# Substitutions in a minibinder against calmodulin

The target is calmodulin from Macrostomum lignano.

Target sequence: MKINQNLMDALKISDEELEELKEAFAIFDQDKSGFIEPQELRHILQVLGQNPTKAEIDSIIAEADVIVIDGKIDFNEFARIMKSNYKFKSASEMDNELMSAFQVFDRDSNGYISRQELEFVLTSIGERLTSEEVDEMFRFADTNEDGRISYKEFVVLFNHSFKGSFA

Starting binder: PPPTIEEVAEILQRAFREVRAEELRKARGNPGALPAMLWMLLVFDLVVLSELAENPDFFRELTEEQLRRVYRFRFRRFQRRLERRFQ

Computed backbone of the complex, before any changes:
Amino acid sequence: MKINQNLMDALKISDEELEELKEAFAIFDQDKSGFIEPQELRHILQVLGQNPTKAEIDSIIAEADVIVIDGKIDFNEFARIMKSNYKFKSASEMDNELMSAFQVFDRDSNGYISRQELEFVLTSIGERLTSEEVDEMFRFADTNEDGRISYKEFVVLFNHSFKGSFA
Amino acid sequence: PPPTIEEVAEILQRAFREVRAEELRKARGNPGALPAMLWMLLVFDLVVLSELAENPDFFRELTEEQLRRVYRFRFRRFQRRLERRFQ
Repeated sequence: MKINQNLMDALKISDEELEELKEAFAIFDQDKSGFIEPQELRHILQVLGQNPTKAEIDSIIAEADVIVIDGKIDFNEFARIMKSNYKFKSASEMDNELMSAFQVFDRDSNGYISRQELEFVLTSIGERLTSEEVDEMFRFADTNEDGRISYKEFVVLFNHSFKGSFA
Repeated sequence: PPPTIEEVAEILQRAFREVRAEELRKARGNPGALPAMLWMLLVFDLVVLSELAENPDFFRELTEEQLRRVYRFRFRRFQRRLERRFQ
């Protein structure tokens, strides 16, 4: 696919955003023609974590229909449409996702995750870890060593995983 | 016919194992990062399973190869979103 970098710069699409858009486009460009059908925009928005209404989808497809080349859109047209209609998830949405996940573990809603609750979830999703791996995950999370994982300790896991140490 | 929710879940479970294997290889030079990565992947998988329960038709409309690519793509996005949240 041909990418117009001057257009990406003009649209203020960062390198990170550009890589995300390229990957999302490629999932639906199965024949690698460099083109997608306008109706695939619904799937791509959902892949990017959006939940557009039917009216929003219809409007986006109508926008795409104005700029099609032989009934299809290339990556550059796609990027323009996405920049107009795509919203990055907020920090509060991430916090909500983390809380929802914590509540899956904290089955008795006591504000803590026990080792048995961790093992139960790991078994339920089909992941097979050794008892030693589960112990290590639990010890890593239980920073105050009280034998359980509070929500505060749970959230801190995700701060550590990206840096290990400050660069 | 389109796959059942259970069949989609099985495809996603295979994608989970593939992503785990990739992340383990990346962590060979830093084994202390493994527990944090496993926590991240576990939470991500629960988010995906919740989305499957809430919007099964989206997942059922995708081919198996698309499902695997979407899973891997979304995991990378999840990692970047966490980085931005805690940076």

All structures and outcomes here are computed predictions, not assay measurements.

## 1. F16S, E61D, R74P

With F16S, E61D and R74P, the binder ranks worse than the starting design, which remains the reference. S16 only grazes target E127, and the shorter D61 loses a salt bridge to target R42 and a hydrogen bond to H43. P74 gives up hydrogen bonds to the backbone of target Q46 and V47, and proline may also strain helix 4.

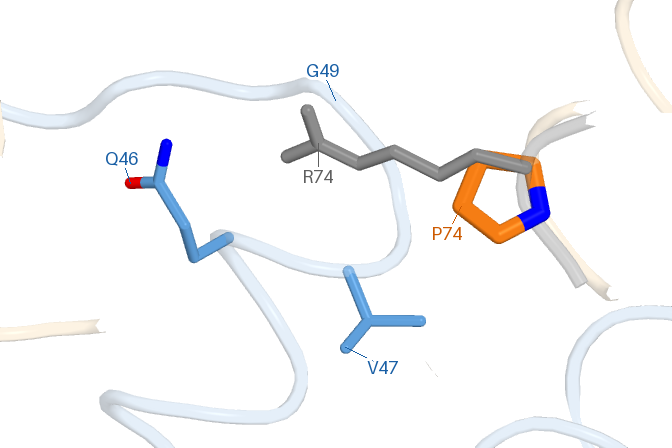
Binder R74P near target Q46, V47 and G49, with the old side chain gray, the new one orange and target residues blue. The close-ups each come from a single predicted structure, whose polar contacts are dashed; a bond that most other predictions lack is treated as absent in the text.

## 2. P35L, A36Q, R69Q

P35L, A36Q and R69Q give a predicted gain, and this design becomes the reference. In helix 2, L35 adds target M137 and F166 to proline's contacts, while Q36 hydrogen-bonds to the backbone of target L157 and N159. Q69 trades a hydrogen bond to the backbone of target A26 for one to Q30. Fuller packing and new polar contacts plausibly both contribute.

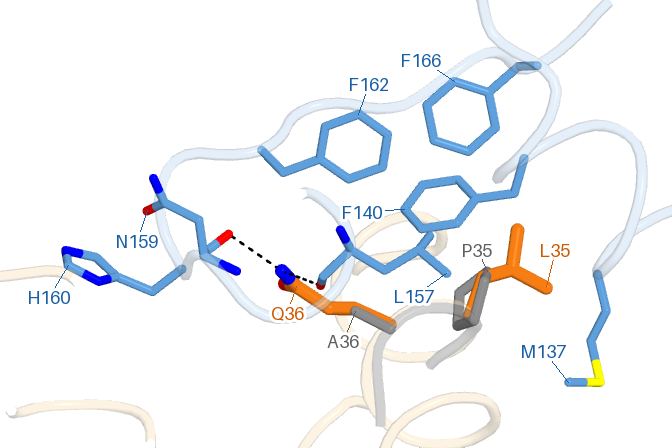
Binder A36Q and P35L near target M137, F140, L157, N159 and F166.

## 3. W39H, F58N, R80H

Predicted affinity is far lower with W39H, F58N and R80H. W39 fills a hydrophobic pocket that includes target F105, L118, M137, I149 and F154, whereas the smaller, more polar histidine reaches only F154 and F158. N58 loses packing against target H43, Q46 and V47, and H80 loses salt bridges to target E16, E20 and E23. The underfilled pocket is a likely cause, although it is not tested alone.

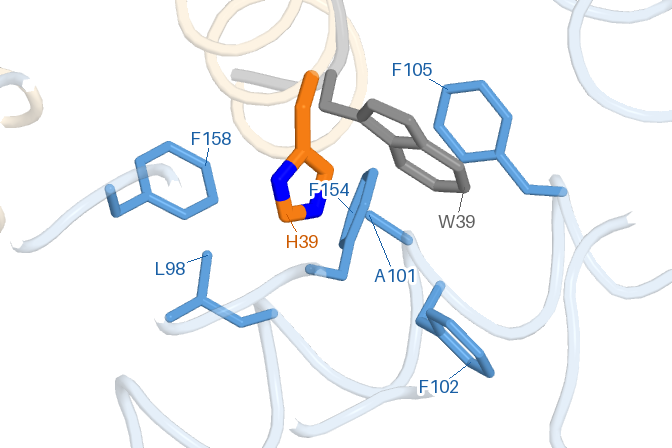
Binder W39H near target F105, F154 and F158, with the old binder laid onto the new pose.

## 4. F16R, L34R, R77Q

The combination of F16R, L34R and R77Q ranks better and is carried forward as the reference. R16 forms a salt bridge with target E127, and R34 forms one with E136, where leucine had no stable contact. Q77 gives up a salt bridge and a hydrogen bond to target Y86, but hydrogen-bonds to target E20 and the L48 backbone. It also removes a positive charge near target K89. Better charge matching may explain the gain.

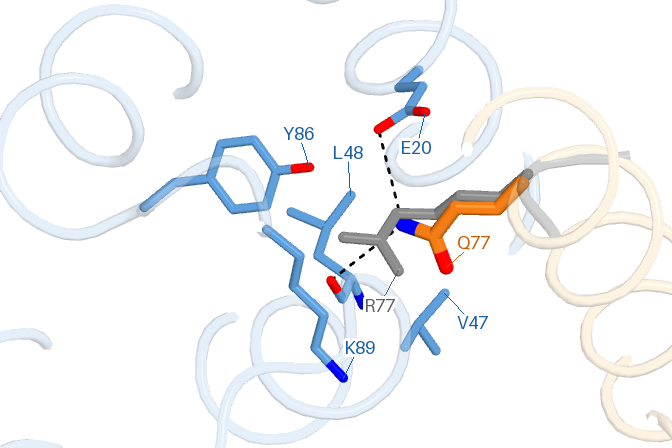
Binder R77Q near target E20, L48, Y86 and K89.

## 5. R20K, R85Y, Q87N

R20K, R85Y and Q87N are predicted to be tolerated, with no clear gain, so the reference stands. K20 preserves the salt bridge to target E127. Y85 still lies against target A91, M94 and D95, with a hydrogen bond to D95 replacing the salt bridge. N87 loses only a marginal contact with target H160.

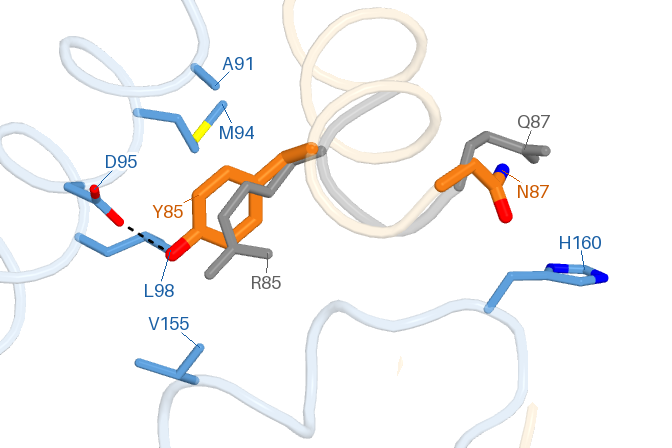
Binder R85Y and Q87N near target A91, M94, D95 and H160.

## 6. Q13E, R20A, L46I

The ranking is essentially unchanged by Q13E, R20A and L46I. E13 loses a hydrogen bond to the backbone of target I125, and A20 loses the salt bridge to E127, suggesting that neither link is essential. I46 stays against target V104 and F105 while exchanging V121 for A101 and I125, so its surroundings remain hydrophobic.

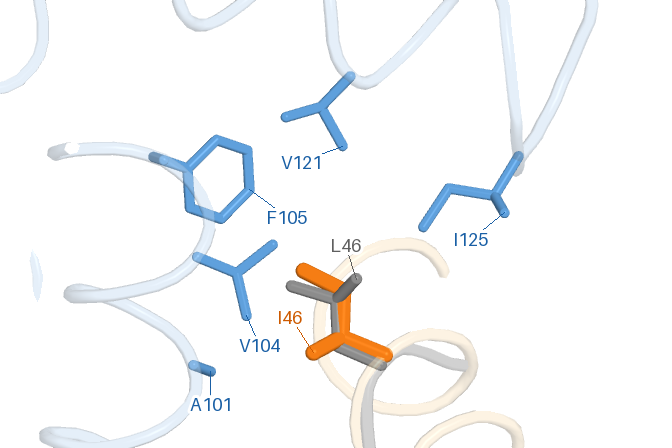
Binder L46I among target A101, V104, F105, V121 and I125.

## 7. M40V, V43L, F78L

M40V, V43L and F78L leave predicted affinity about level. V40 keeps methionine's contact with target F158, L43 shifts from target A101 and F154 toward L98, and L78 largely withdraws from target M94. These sites appear to allow some variation in nonpolar side-chain size.

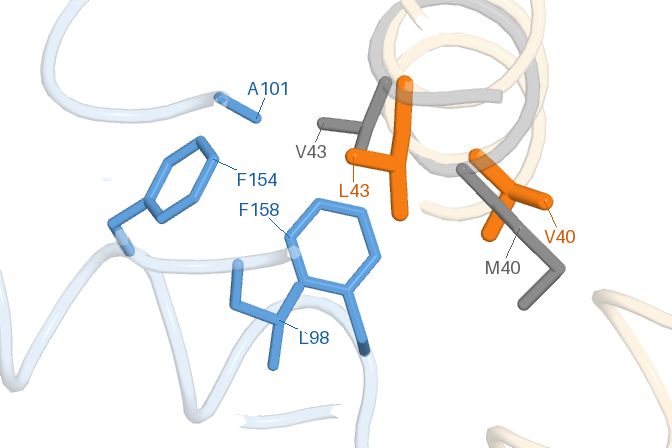
Binder V43L and M40V near target L98, A101, F154 and F158.

## 8. R16F, L35P, L82F

Together, R16F, L35P and L82F are computed to be unfavorable. The first two restore starting residues, removing a salt bridge to target E127 and packing against M137. F82 retains target F158 but loses M94 and L98, so the ring may fit less well than leucine.

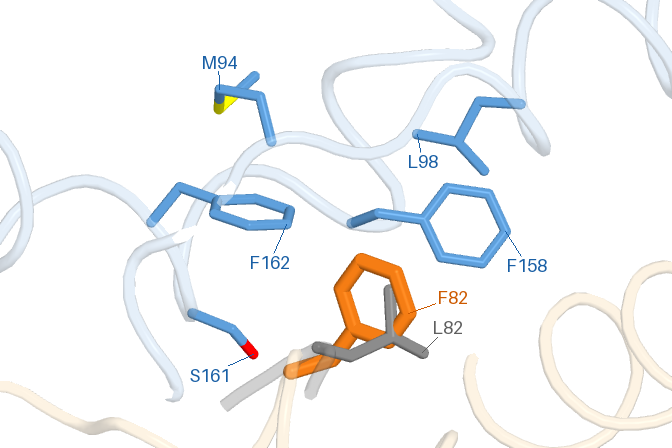
Binder L82F near target M94, L98 and F158.

## 9. R20H, L35S, F58Y

A predicted loss follows R20H, L35S and F58Y. H20 no longer pairs with target E127, and the small S35 keeps only target F140. In helix 3, Y58 retains target Q46 but loses H43 and V47. Because step 6 tolerates losing the salt bridge at position 20, reduced packing is the likelier explanation.

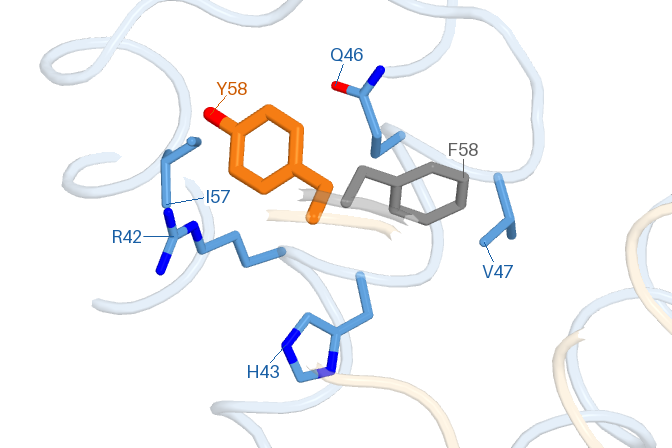
Binder F58Y near target H43, Q46 and V47.

## 10. R16N, W39Y, R81H

The design carrying R16N, W39Y and R81H ranks worse. N16 and H81 lose salt bridges to target E127 and E97, respectively. Y39 keeps the hydrogen bond to the backbone of target M137 and gains F140 and F158, but no longer reaches F105, I149 or F154. A single ring may fill this pocket less completely than tryptophan.

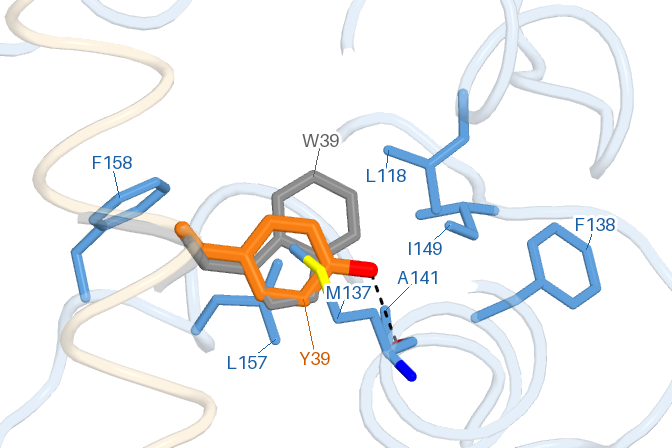
Binder W39Y near target L118, M137, A141, I149, L157 and F158.

## 11. L35F, L49F, R81Y

L35F, L49F and R81Y are predicted to be damaging. F35 keeps leucine's partners and adds target F166, while F49 still rests on target I125. Y81 exchanges the salt bridge to target E97 for a hydrogen bond to target Y86. With so much retained, the contacts do not clearly explain the loss.

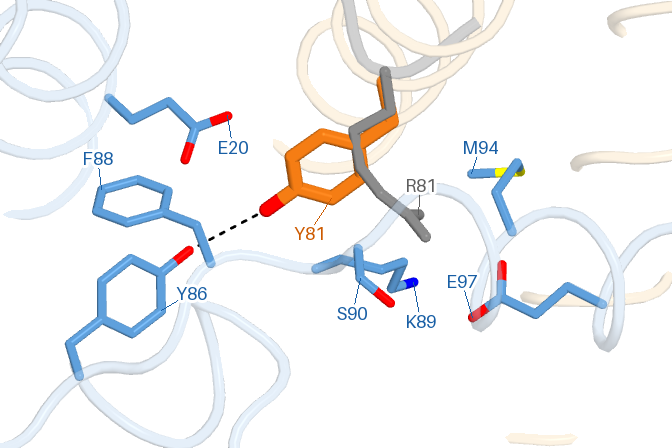
Binder R81Y near target Y86, K89, M94 and E97.

## 12. R16Q, L35Q, L38W

With R16Q, L35Q and L38W, predicted affinity is lower. Neutral Q16 cannot form the salt bridge to target E127. Q35 replaces packing on target M137 with a hydrogen bond to its backbone, and W38 adds target L129. The new contacts seemingly fail to offset the lost charge pair and nonpolar packing.

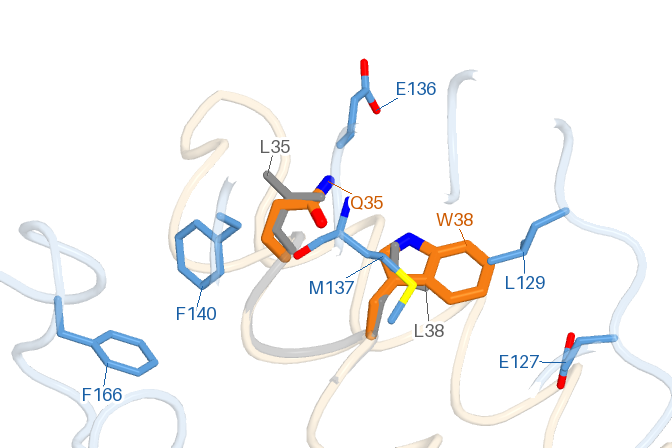
Binder L35Q and L38W near target L129, E136, M137 and F140.

## 13. L42K, L49N, F86Y

The substitutions L42K, L49N and F86Y rank below the reference. K42 loses packing on target F105 and I125, although it hydrogen-bonds to the I125 backbone, and N49 only brushes I125. Y86 on the binder gains hydrogen bonds to target D95 and the H160 backbone. Placing charged and polar groups on the hydrophobic face of helix 2 probably carries a cost.

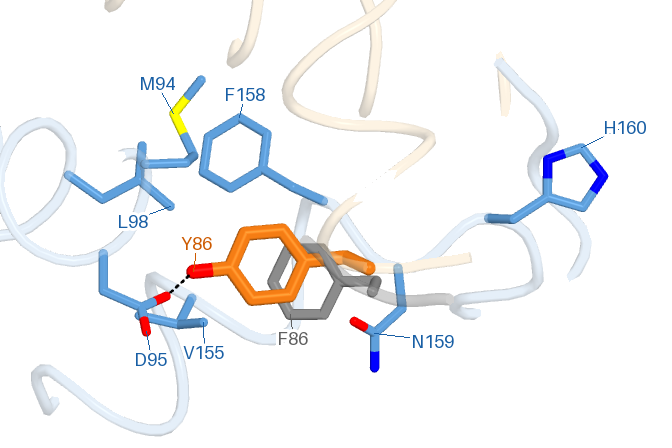
Binder F86Y near target D95, L98, V155, F158 and H160.

## 14. F58S, R81D, L82V

F58S, R81D and L82V bring no appreciable predicted change. S58 replaces aromatic packing with hydrogen bonds to target H43 and Q46. D81 loses the salt bridge to target E97 but puts a negative charge beside K89, which may compensate. V82 retains target M94 and F158. Binder E61 also loses its links to target R42 and H43, so these appear dispensable here.

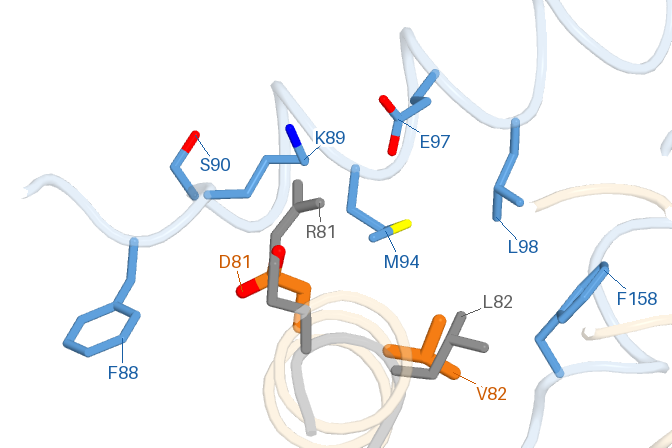
Binder R81D and L82V near target K89, M94, E97, L98 and F158.

## 15. M40I, L62Y, R81H

The binder with M40I, L62Y and R81H ranks about level with the reference. I40 maintains contact with target F158, and Y62, in a loop, keeps target F28 while swapping H43 for V47. H81 again lacks the salt bridge to target E97, which points toward R16N or W39Y as the source of the loss in step 10.

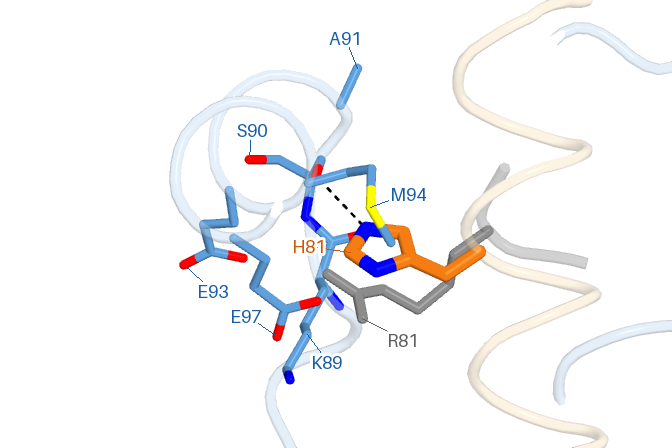
Binder R81H near target K89, M94 and E97.

## 16. E61Q, F73T, F86Y

E61Q, F73T and F86Y produce a predicted loss. Q61 makes no lasting target contact. F73 spans target E20, E23, I27, V47 and L48, whereas T73 touches only I27, and binder Q66 and Q69 lose their packing on I27. Binder Y86 again hydrogen-bonds to target D95. Losing the ring at position 73 is a plausible cause, though F86Y, also present in step 13, cannot be excluded.

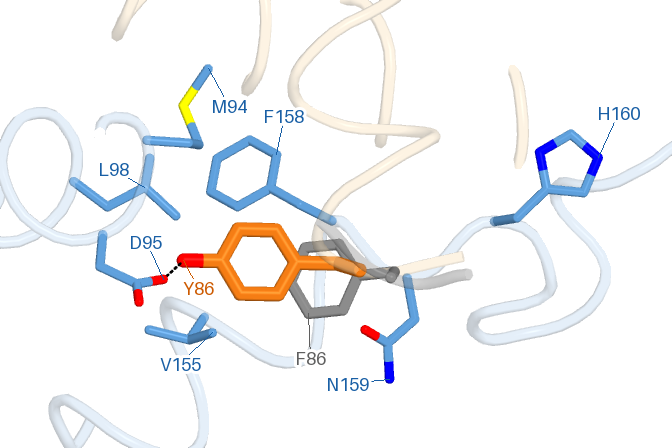
Binder F86Y near target M94, D95, L98, V155 and F158.

## Final design and target preferences

The best design comes from step 4 and carries F16R, L34R, L35, Q36, Q69 and Q77, with the last four arising from P35L, A36Q, R69Q and R77Q. It ranks better than the start, and its interface is predicted with confidence.

Final binder: PPPTIEEVAEILQRARREVRAEELRKARGNPGARLQMLWMLLVFDLVVLSELAENPDFFRELTEEQLRQVYRFRFRQFQRRLERRFQ

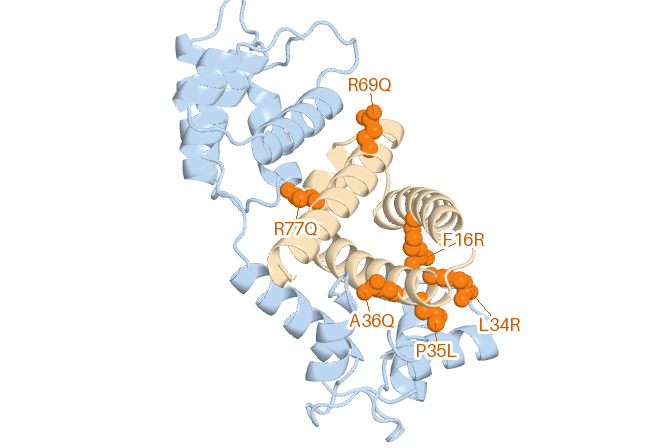
The final complex, with the target pale blue, the binder pale orange and side chains that differ from the start as orange spheres.

Because every step combines substitutions, preferences at single positions are inferred. The predictions favor a hydrophobic face on binder helix 2, with W39 in the pocket around target F105, M137 and F154, supported by leucines at 35, 42 and 49. Binder positions 40, 43 and 46 accept other aliphatic residues. On helix 4, they favor F73 against target I27, V47 and L48, and an aliphatic residue at 82 near target M94 and F158.

Around this core, the predictions favor binder R16 and R34 opposite target E127 and E136, and R80 facing target E20 and E23. Glutamine suits binder positions 36, 69 and 77, the last lying near positively charged target K89. Binder positions 20, 81 and 85 can give up their salt bridges. The changes to avoid are smaller side chains at 39 or 73, polar ones at 35, 42 or 49, loss of the charge at 16, and proline within helix 4.